A tyrosine, the only one there, stood out among the largely helical residues of the site on our target, protein FAM136A from Steinernema carpocapsae. Every structure and outcome here was computed rather than measured at the bench.

The target: MPHDKNVHLSVTRDMEETQQRVKDAVDGLIDDLDKNSLRNMQKEMFICSSKCCEDKTNTRESIEKCVDYCNSGMKKAQNVLENELSMLQNDLSRCAMKCYDDARGQMQSGSSKKDELAITKGLDKCTAECANIHIALLPGIKARFLSNKF

The starting design, a 74-residue minibinder: MEEERKAASAYRRIIAILYVILFFMFAVFVIVPAQRRRLRRNGGGGGDDDSDEIKKAMKELEEMKKKLLKEIRQ

A model of the two together, with the target as the first chain:
């Protein structure tokens, strides 16, 4: 149906633009954290672990404990990032669900077919605002991560 | 040694976790368009059944995310 296809294509394109903005923002965060912290932490962890193995008189158990200590910073960094970004994703999901619930409530209040397009356009705008809000939180997550002493 | 291999993989594990979270942020915007179609077709009349399906899909997505993160941590 031409009208259904045109409305579907327009709505799908708006969502694809929102999806791309979120993807680009998170890819940028990953690149920034990699360049400014994670690669250097990986390098330092290898250097630390290498030194654990230098003394031939060390026991196998001593080397294992030494290397495990070298990994502690990286493990802490992993937990911080996982917690921060999981909370962000959960908040984004709740934001988008509220947009849908609001749009559904507007349609249930006896809206005409003319109102359907306005309500679905409002849903797209609400969802895009959810994305913008959560993209704006990424610099703070980055700053908090970079301020940690791992 | 196993500890040295574990150390070498920690960087890759962090990168993998970040991309898993990216995937699930992206998946939210897949689910919302599917609900838009239901919203138009039903006119809001079948709201309880549609709401249960959306909540089920979001719950299944959360369970999949937890499983993937657990497997990456190994």
């Amino acid at each position: 149906m031409p009208h259904d296809k045109n409305v579907h294509l327009s709505v799908t394109r708006d969502m694809e633009e929102t999806q791309q903005r979120v993807k680009d923002a998170v890819d940028g965060l990953i690149d920034d954290l990699d360049k400014n912290s994670l690669r250097n932490m990986q390098k330092e962890m290898f250097i630390c672990s290498s030194k654990c193995c230098e003394d031939k008189t060390n026991t196998r158990e001593s080397i294992e404990k030494c290397v495990d200590y070298c990994n502690s910073g990286m493990k802490k960094a992993q937990n911080v990032l996982e917690n921060e970004l999981s909370m962000l994703q959960n908040d984004l999901s709740r934001c988008a669900m509220k947009c849908y619930d609001d749009a559904r409530g507007q349609m249930q209040s006896g809206s005409s077919k003319k109102d359907e397009l306005a309500i679905t356009k409002g849903l797209d705008k609400c969802t895009a605002e959810c994305a913008n809000i959560h993209i704006a939180l990424l610099p703070g997550i980055k700053a908090r991560f970079l301020s940690n002493k791992f | 040694m196993e500890e040295e291999r574990k150390a070498a993989s920690a960087y890759r594990r962090i990168i993998a976790i970040l991309y898993v979270i990216l995937f699930f942020m992206f998946a939210v915007f897949v689910i919302v368009p599917a609900q838009r179609r239901r919203l138009r077709r039903n006119g809001g009349g079948g709201g309880d059944d549609d709401s249960d399906e959306i909540k089920k899909a979001m719950k299944e997505l959360e369970e999949m995310k937890k499983k993937l993160l657990k497997e990456i941590r190994q």

The model could not place this design on the target with any certainty. It was the first parent sequence, meaning the best so far, from which each candidate was made. All swaps were in the binder.

## Candidate 1

Following F29→N, the complex showed impaired predicted binding. The swap put a small amide in place of an aromatic ring in helix 2. Neither version docked reliably, so contacts could not explain the drop.

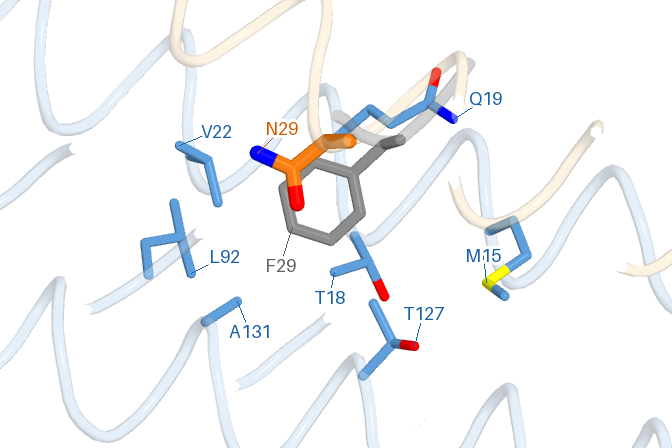
F29→N near target M15, V22 and L92, with the old side chain gray, the new one orange and target residues blue. Here and below, any dashes link polar atoms that lie close in one sampled model; only those that persist from model to model count as bonds in the text.

## Candidate 2

The model suggested that A8→R + I54→V loosened binding. One added a charge to a loop and the other trimmed a helix 3 side chain, but there was still no trustworthy interface to inspect.

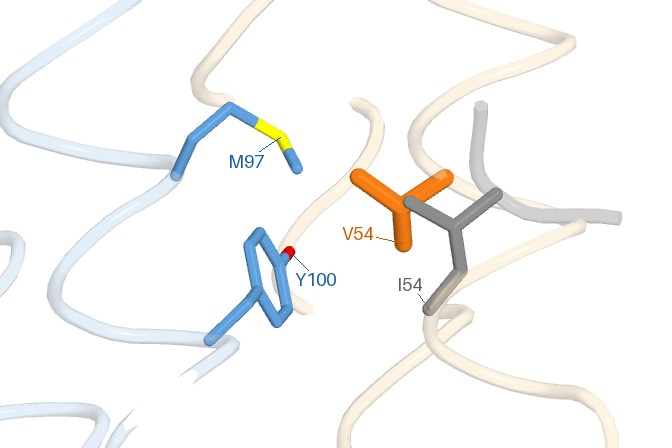
I54→V with target M97 and Y100.

## Candidate 3

Next came M1→A + L18→H, a looser predicted binder than the parent sequence. The first residue became smaller and a helix 2 leucine more polar. The placement stayed uncertain.

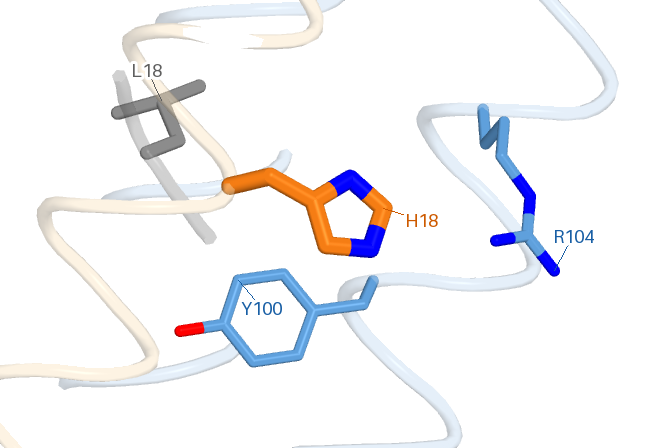
L18→H with target Y100 and R104, the old binder overlaid on the new pose.

## Candidate 4

Against the parent sequence, M1→E + Y19→F was computed to be weaker. An acid at the N-terminus and one less hydroxyl in helix 2 left the binder unplaced, and we kept the starting design.

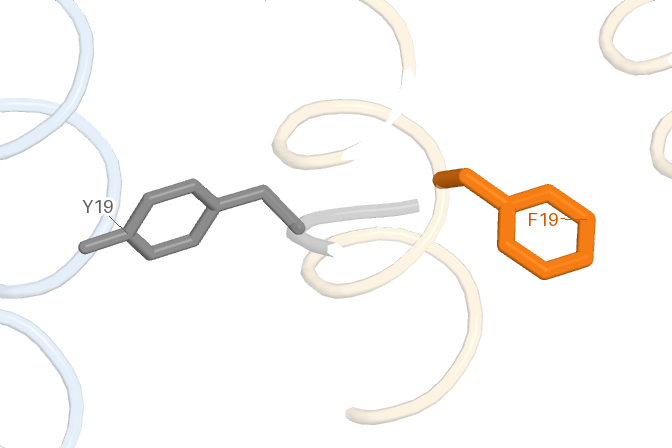
Y19→F, the old binder overlaid on the new pose, with no target residue close enough to draw.

## Candidate 5

The outcome of A10→P + S51→F was a predicted gain in binding, and a credible pose appeared. P10, near the start of helix 2 where proline is usually tolerated, rested against target M45 and M74. In helix 3, F51 lay against target Y100, A103, R104 and M107, offering a broad nonpolar face that serine lacked. Either swap could have been responsible, and both entered the parent sequence.

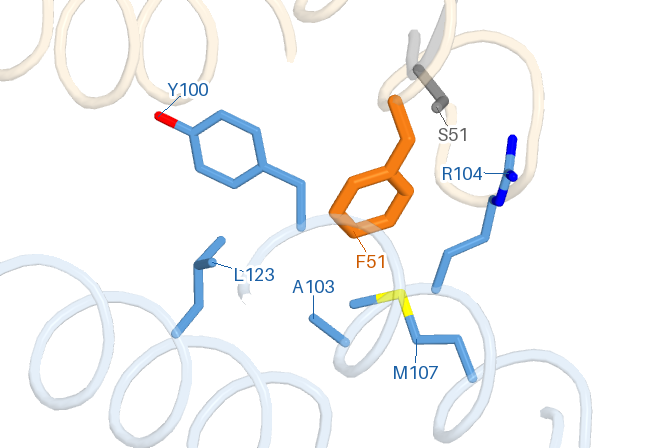
S51→F with target Y100, A103, R104 and M107, the old binder overlaid on the new pose.

## Candidate 6

Following F29→A + F51→W, modelled binding was impaired and the pose became unreliable. Binder F29 had nestled among target M15, T18, V22, L92, T127 and A131, with a backbone hydrogen bond to Q19. Alanine may have left that space empty, or tryptophan may have crowded the patch around target Y100.

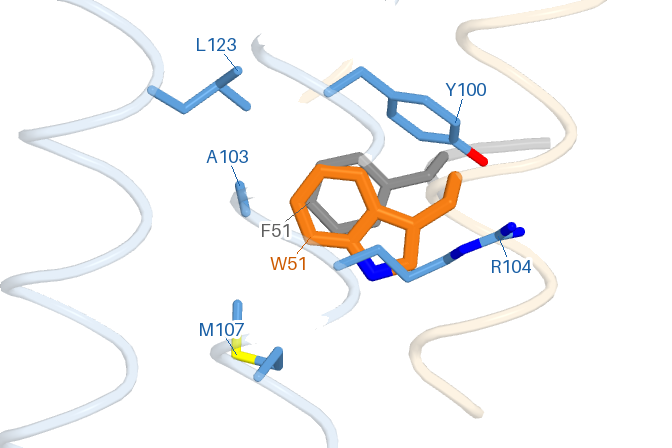
F51→W with target Y100, A103, R104 and M107.

## Candidate 7

The model suggested that M25→Y + V32→M greatly loosened binding. In helix 2, M25 had met target L88, Q89 and L92, while V32 leaned on target Y100. Both replacements were larger and perhaps did not fit, though no dependable pose remained to check this.

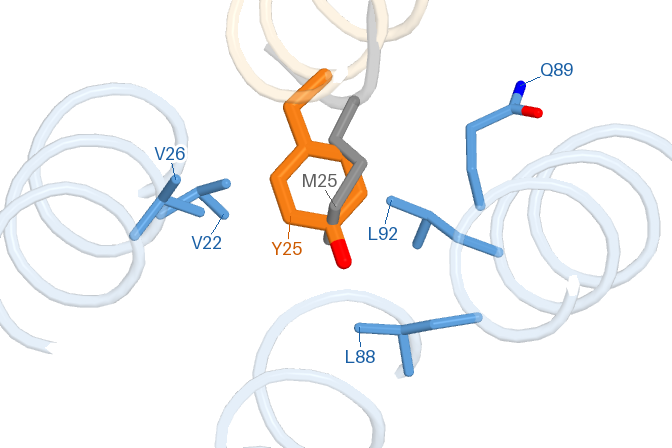
M25→Y with target L88, Q89 and L92.

## Candidate 8

We then evaluated I15→V + F29→Q, a far looser predicted binder with no settled pose. Binder I15 had only grazed target I30 and L38, so I suspected the amide placed in F29's largely nonpolar pocket. Asparagine, alanine and glutamine at 29 had all appeared in poorer candidates, although only asparagine was tested alone, and before there was a pose.

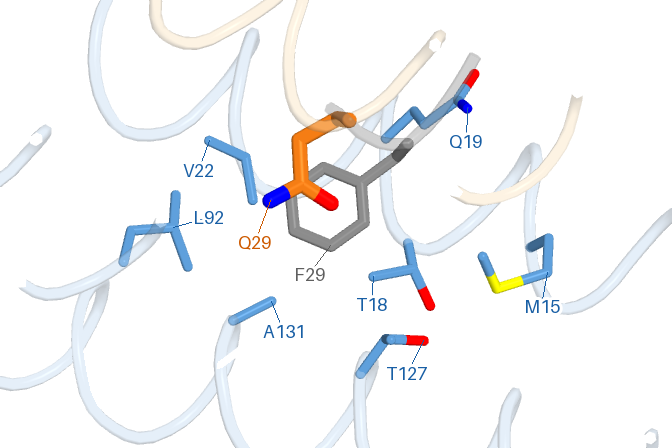
F29→Q with target M15, T18, V22 and L92.

## Candidate 9

Against the parent sequence, Y11→L + R13→L was computed to be much weaker, and it no longer docked convincingly. Early in helix 2, Y11 had hydrogen-bonded to target D34 and lain against L38 and Q42, while binder R13 touched target Q78. Leucine could not make that hydrogen bond, though the two swaps' effects were inseparable.

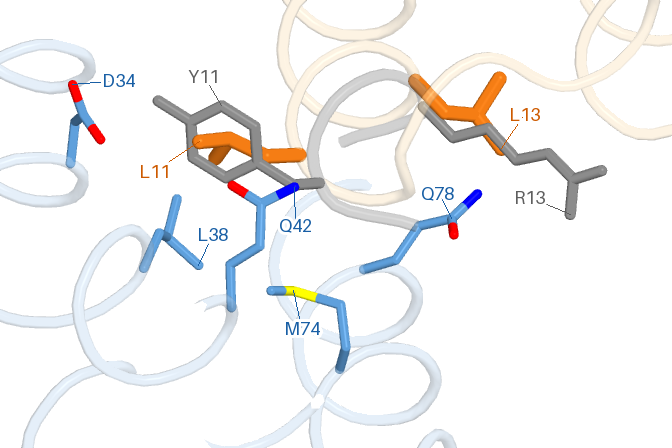
Y11→L + R13→L with target D34, L38, Q42 and Q78.

## Candidate 10

The outcome of F51→T + K65→H was a large predicted loss of binding, with the pose again in doubt. Both were in helix 3. Threonine removed the ring beside target Y100, and histidine may have been too short to keep lysine's hydrogen bonds to target Q89 and N90. Phenylalanine might have been the right size at 51, but neither smaller nor larger residues were tested alone.

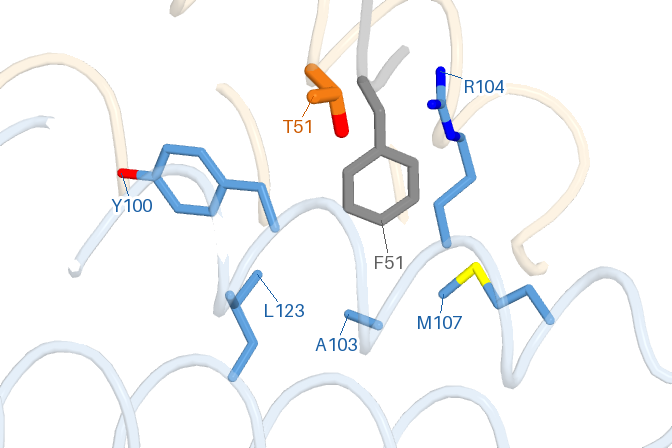
F51→T with target Y100, R104 and M107, the variant overlaid on the earlier pose.

## Candidate 11

Following Y11→H alone, predicted binding was impaired and the binder lost its defined position. Histidine can hydrogen-bond but is shorter than tyrosine. Together with the leucine result, this suggested that the position needed both a ring against target L38 and a hydroxyl reaching D34.

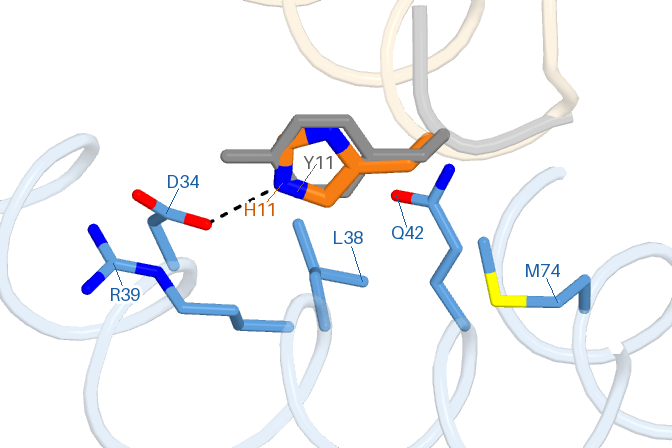
Y11→H with target D34, L38 and Q42.

## Candidate 12

The model suggested that F24→E + V30→M loosened binding, leaving no reliable pose. These helix 2 residues had merely brushed target Q89 and Q19, respectively, so their contacts did not account for the loss.

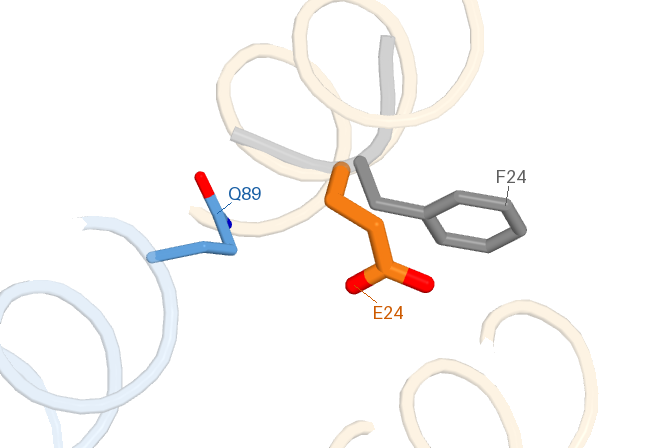
F24→E with target Q89.

## Candidate 13

Next was L22→R, a tighter predicted binder than the parent sequence. Midway along helix 2, leucine had touched target V26 and I30. Arginine kept the V26 contact and formed a salt bridge with target D27, which probably outweighed the nearby positive charge of target K23. Elsewhere, binder R40 lost its hydrogen bond to target H8, and binder M58 left target Y100. We carried R22 forward.

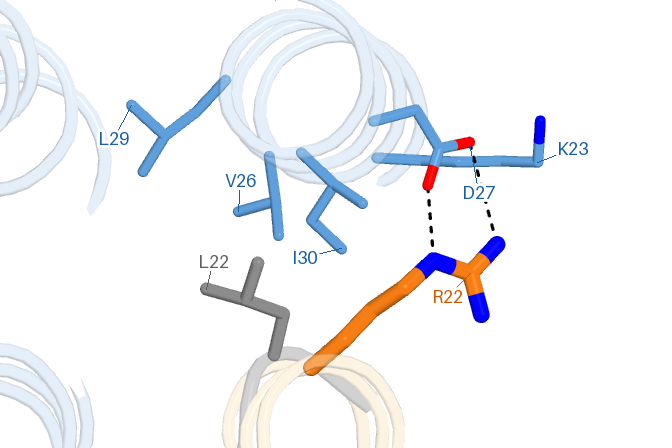
L22→R with target K23, V26, D27 and I30.

## Candidate 14

Against the parent sequence, I14→L + R36→F was computed to be stronger. Near the start of helix 2, L14 kept isoleucine's contacts with target L38, M74 and Q78 and added A77 and L81. Toward the far end, R36 had touched target T120 and formed a salt bridge with D124. F36 gave up that bridge and settled among target Y100, A103, M107, I119, T120 and L123, a mostly nonpolar surface suited to a ring.

Binder I21, M25 and V28 also gained target E82, L85 and A96, respectively, while M25 lost V26 and F29 lost A131. Broader packing plausibly explained the gain, and both swaps were kept without either being isolated.

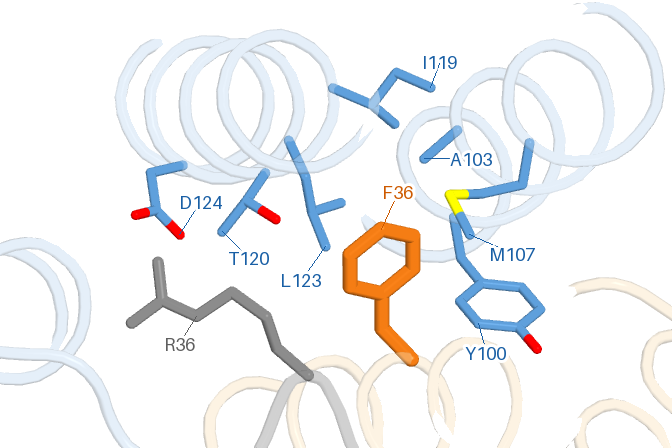
R36→F with target Y100, M107, I119, L123 and D124.

## Candidate 15

The outcome of I21→M + L69→F was no real change in predicted binding. In helix 2, M21 kept target L85 but lost E82, while F69 in helix 3 touched target E82 just as leucine had. Small gains and losses elsewhere may have cancelled out. The parent sequence stood.

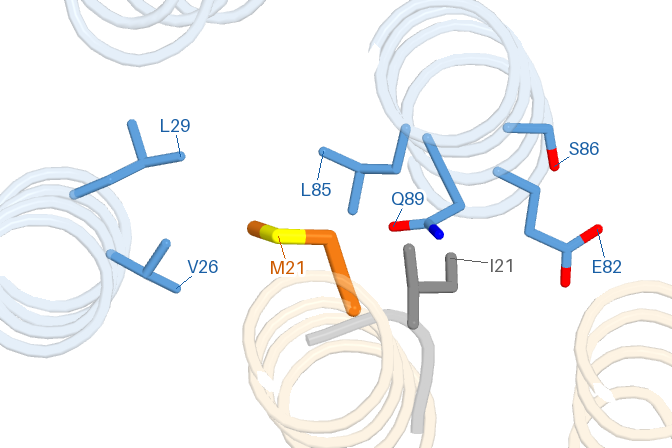
I21→M with target E82, L85 and Q89.

## Candidate 16

Following L18→A + L69→V, the complex showed improved predicted binding. In helix 2, A18 kept leucine's contact with target I30 but lost L81, and V69 still met target E82. Smaller side chains may have eased the fit, but the contacts did not explain the gain. Both joined the parent sequence.

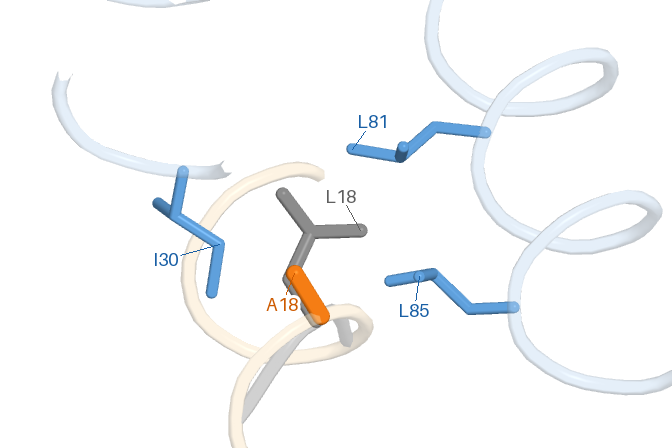
L18→A with target I30, L81 and L85.

## Candidate 17

The model suggested that Q35→E + I54→L left binding essentially unchanged. Residue 35 in helix 2 still touched target Y100, and residue 54 in helix 3 still met M97 and Y100, as one might expect from similar-sized replacements. New backbone hydrogen bonds from binder G46 to target R104 and Q108 came with the loss of F51's R104 contact. Neither swap was kept.

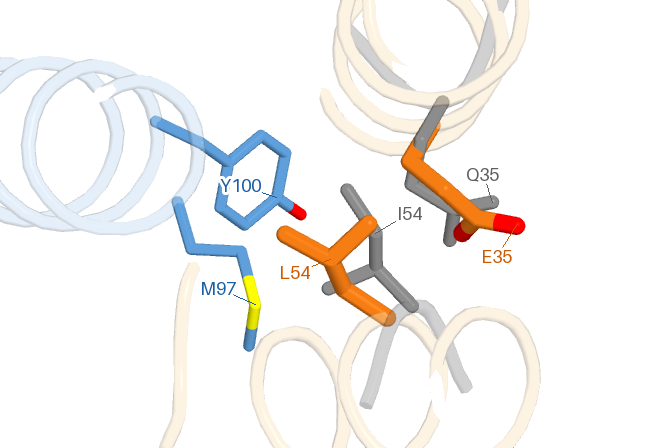
Q35→E + I54→L with target M97 and Y100.

## Candidate 18

We then evaluated Y19→K, predicted to bind about as tightly as the parent sequence. This helix 2 tyrosine had rested on target I30, whereas lysine found no stable partner, and binder F29 picked up target T127. The tyrosine's contact seemed dispensable, but we retained the parent sequence.

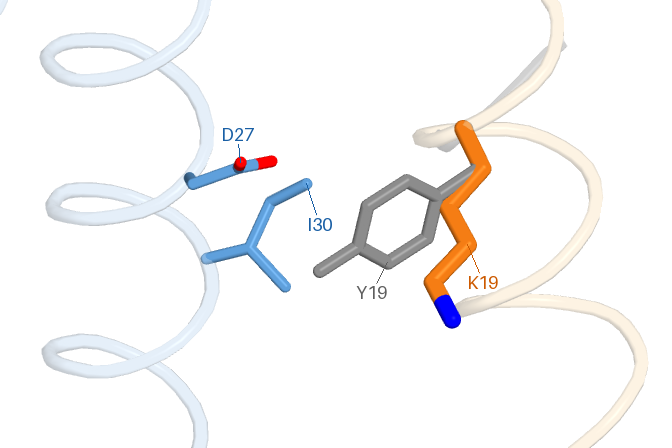
Y19→K with target D27 and I30.

## What the predictions favored

The best design was candidate 16, carrying A10→P + I14→L + L18→A + L22→R + R36→F + S51→F + L69→V. It had a well-defined modelled interface and far better predicted binding than the start.

Its sequence: MEEERKAASPYRRLIAIAYVIRFFMFAVFVIVPAQFRRLRRNGGGGGDDDFDEIKKAMKELEEMKKKLVKEIRQ

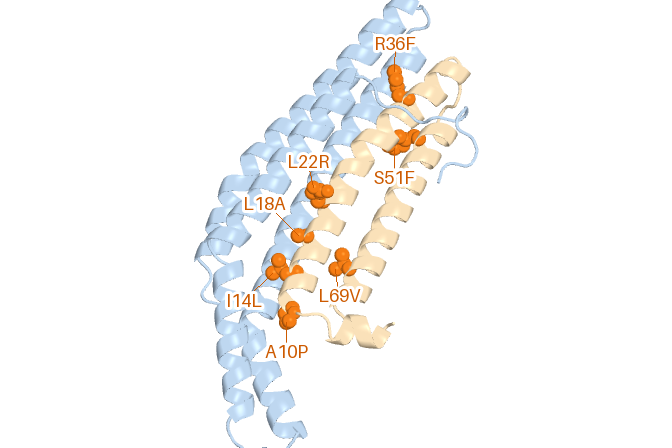
The final complex, with the target pale blue, the binder pale orange and side chains changed from the start as orange spheres.

The predictions favored a long helix laid across the target's nonpolar patches, with another helix alongside. Binder F36 and F51 flanked target Y100, supported by V32 and I54. In the middle, F29 sat against target V22 and L92, with M25 against L85 and L88. At the other end, P10 and L14 covered target M45, M74, L38 and L81.

The best-supported polar choices, each tested by a single swap, were binder Y11, hydrogen-bonded to target D34, and R22, paired with D27. Binder K65 also hydrogen-bonded to target Q89. Small side chains were favored as a pair at binder 18 and 69, while 19, 21, 35 and 54 tolerated the alternatives tried.

The predictions argued against replacing binder Y11 or putting small or polar residues at 29. On the weaker evidence of paired swaps, they also disfavored resizing F51, enlarging 25 and 32, shortening K65, and combining an acid at 24 with methionine at 30.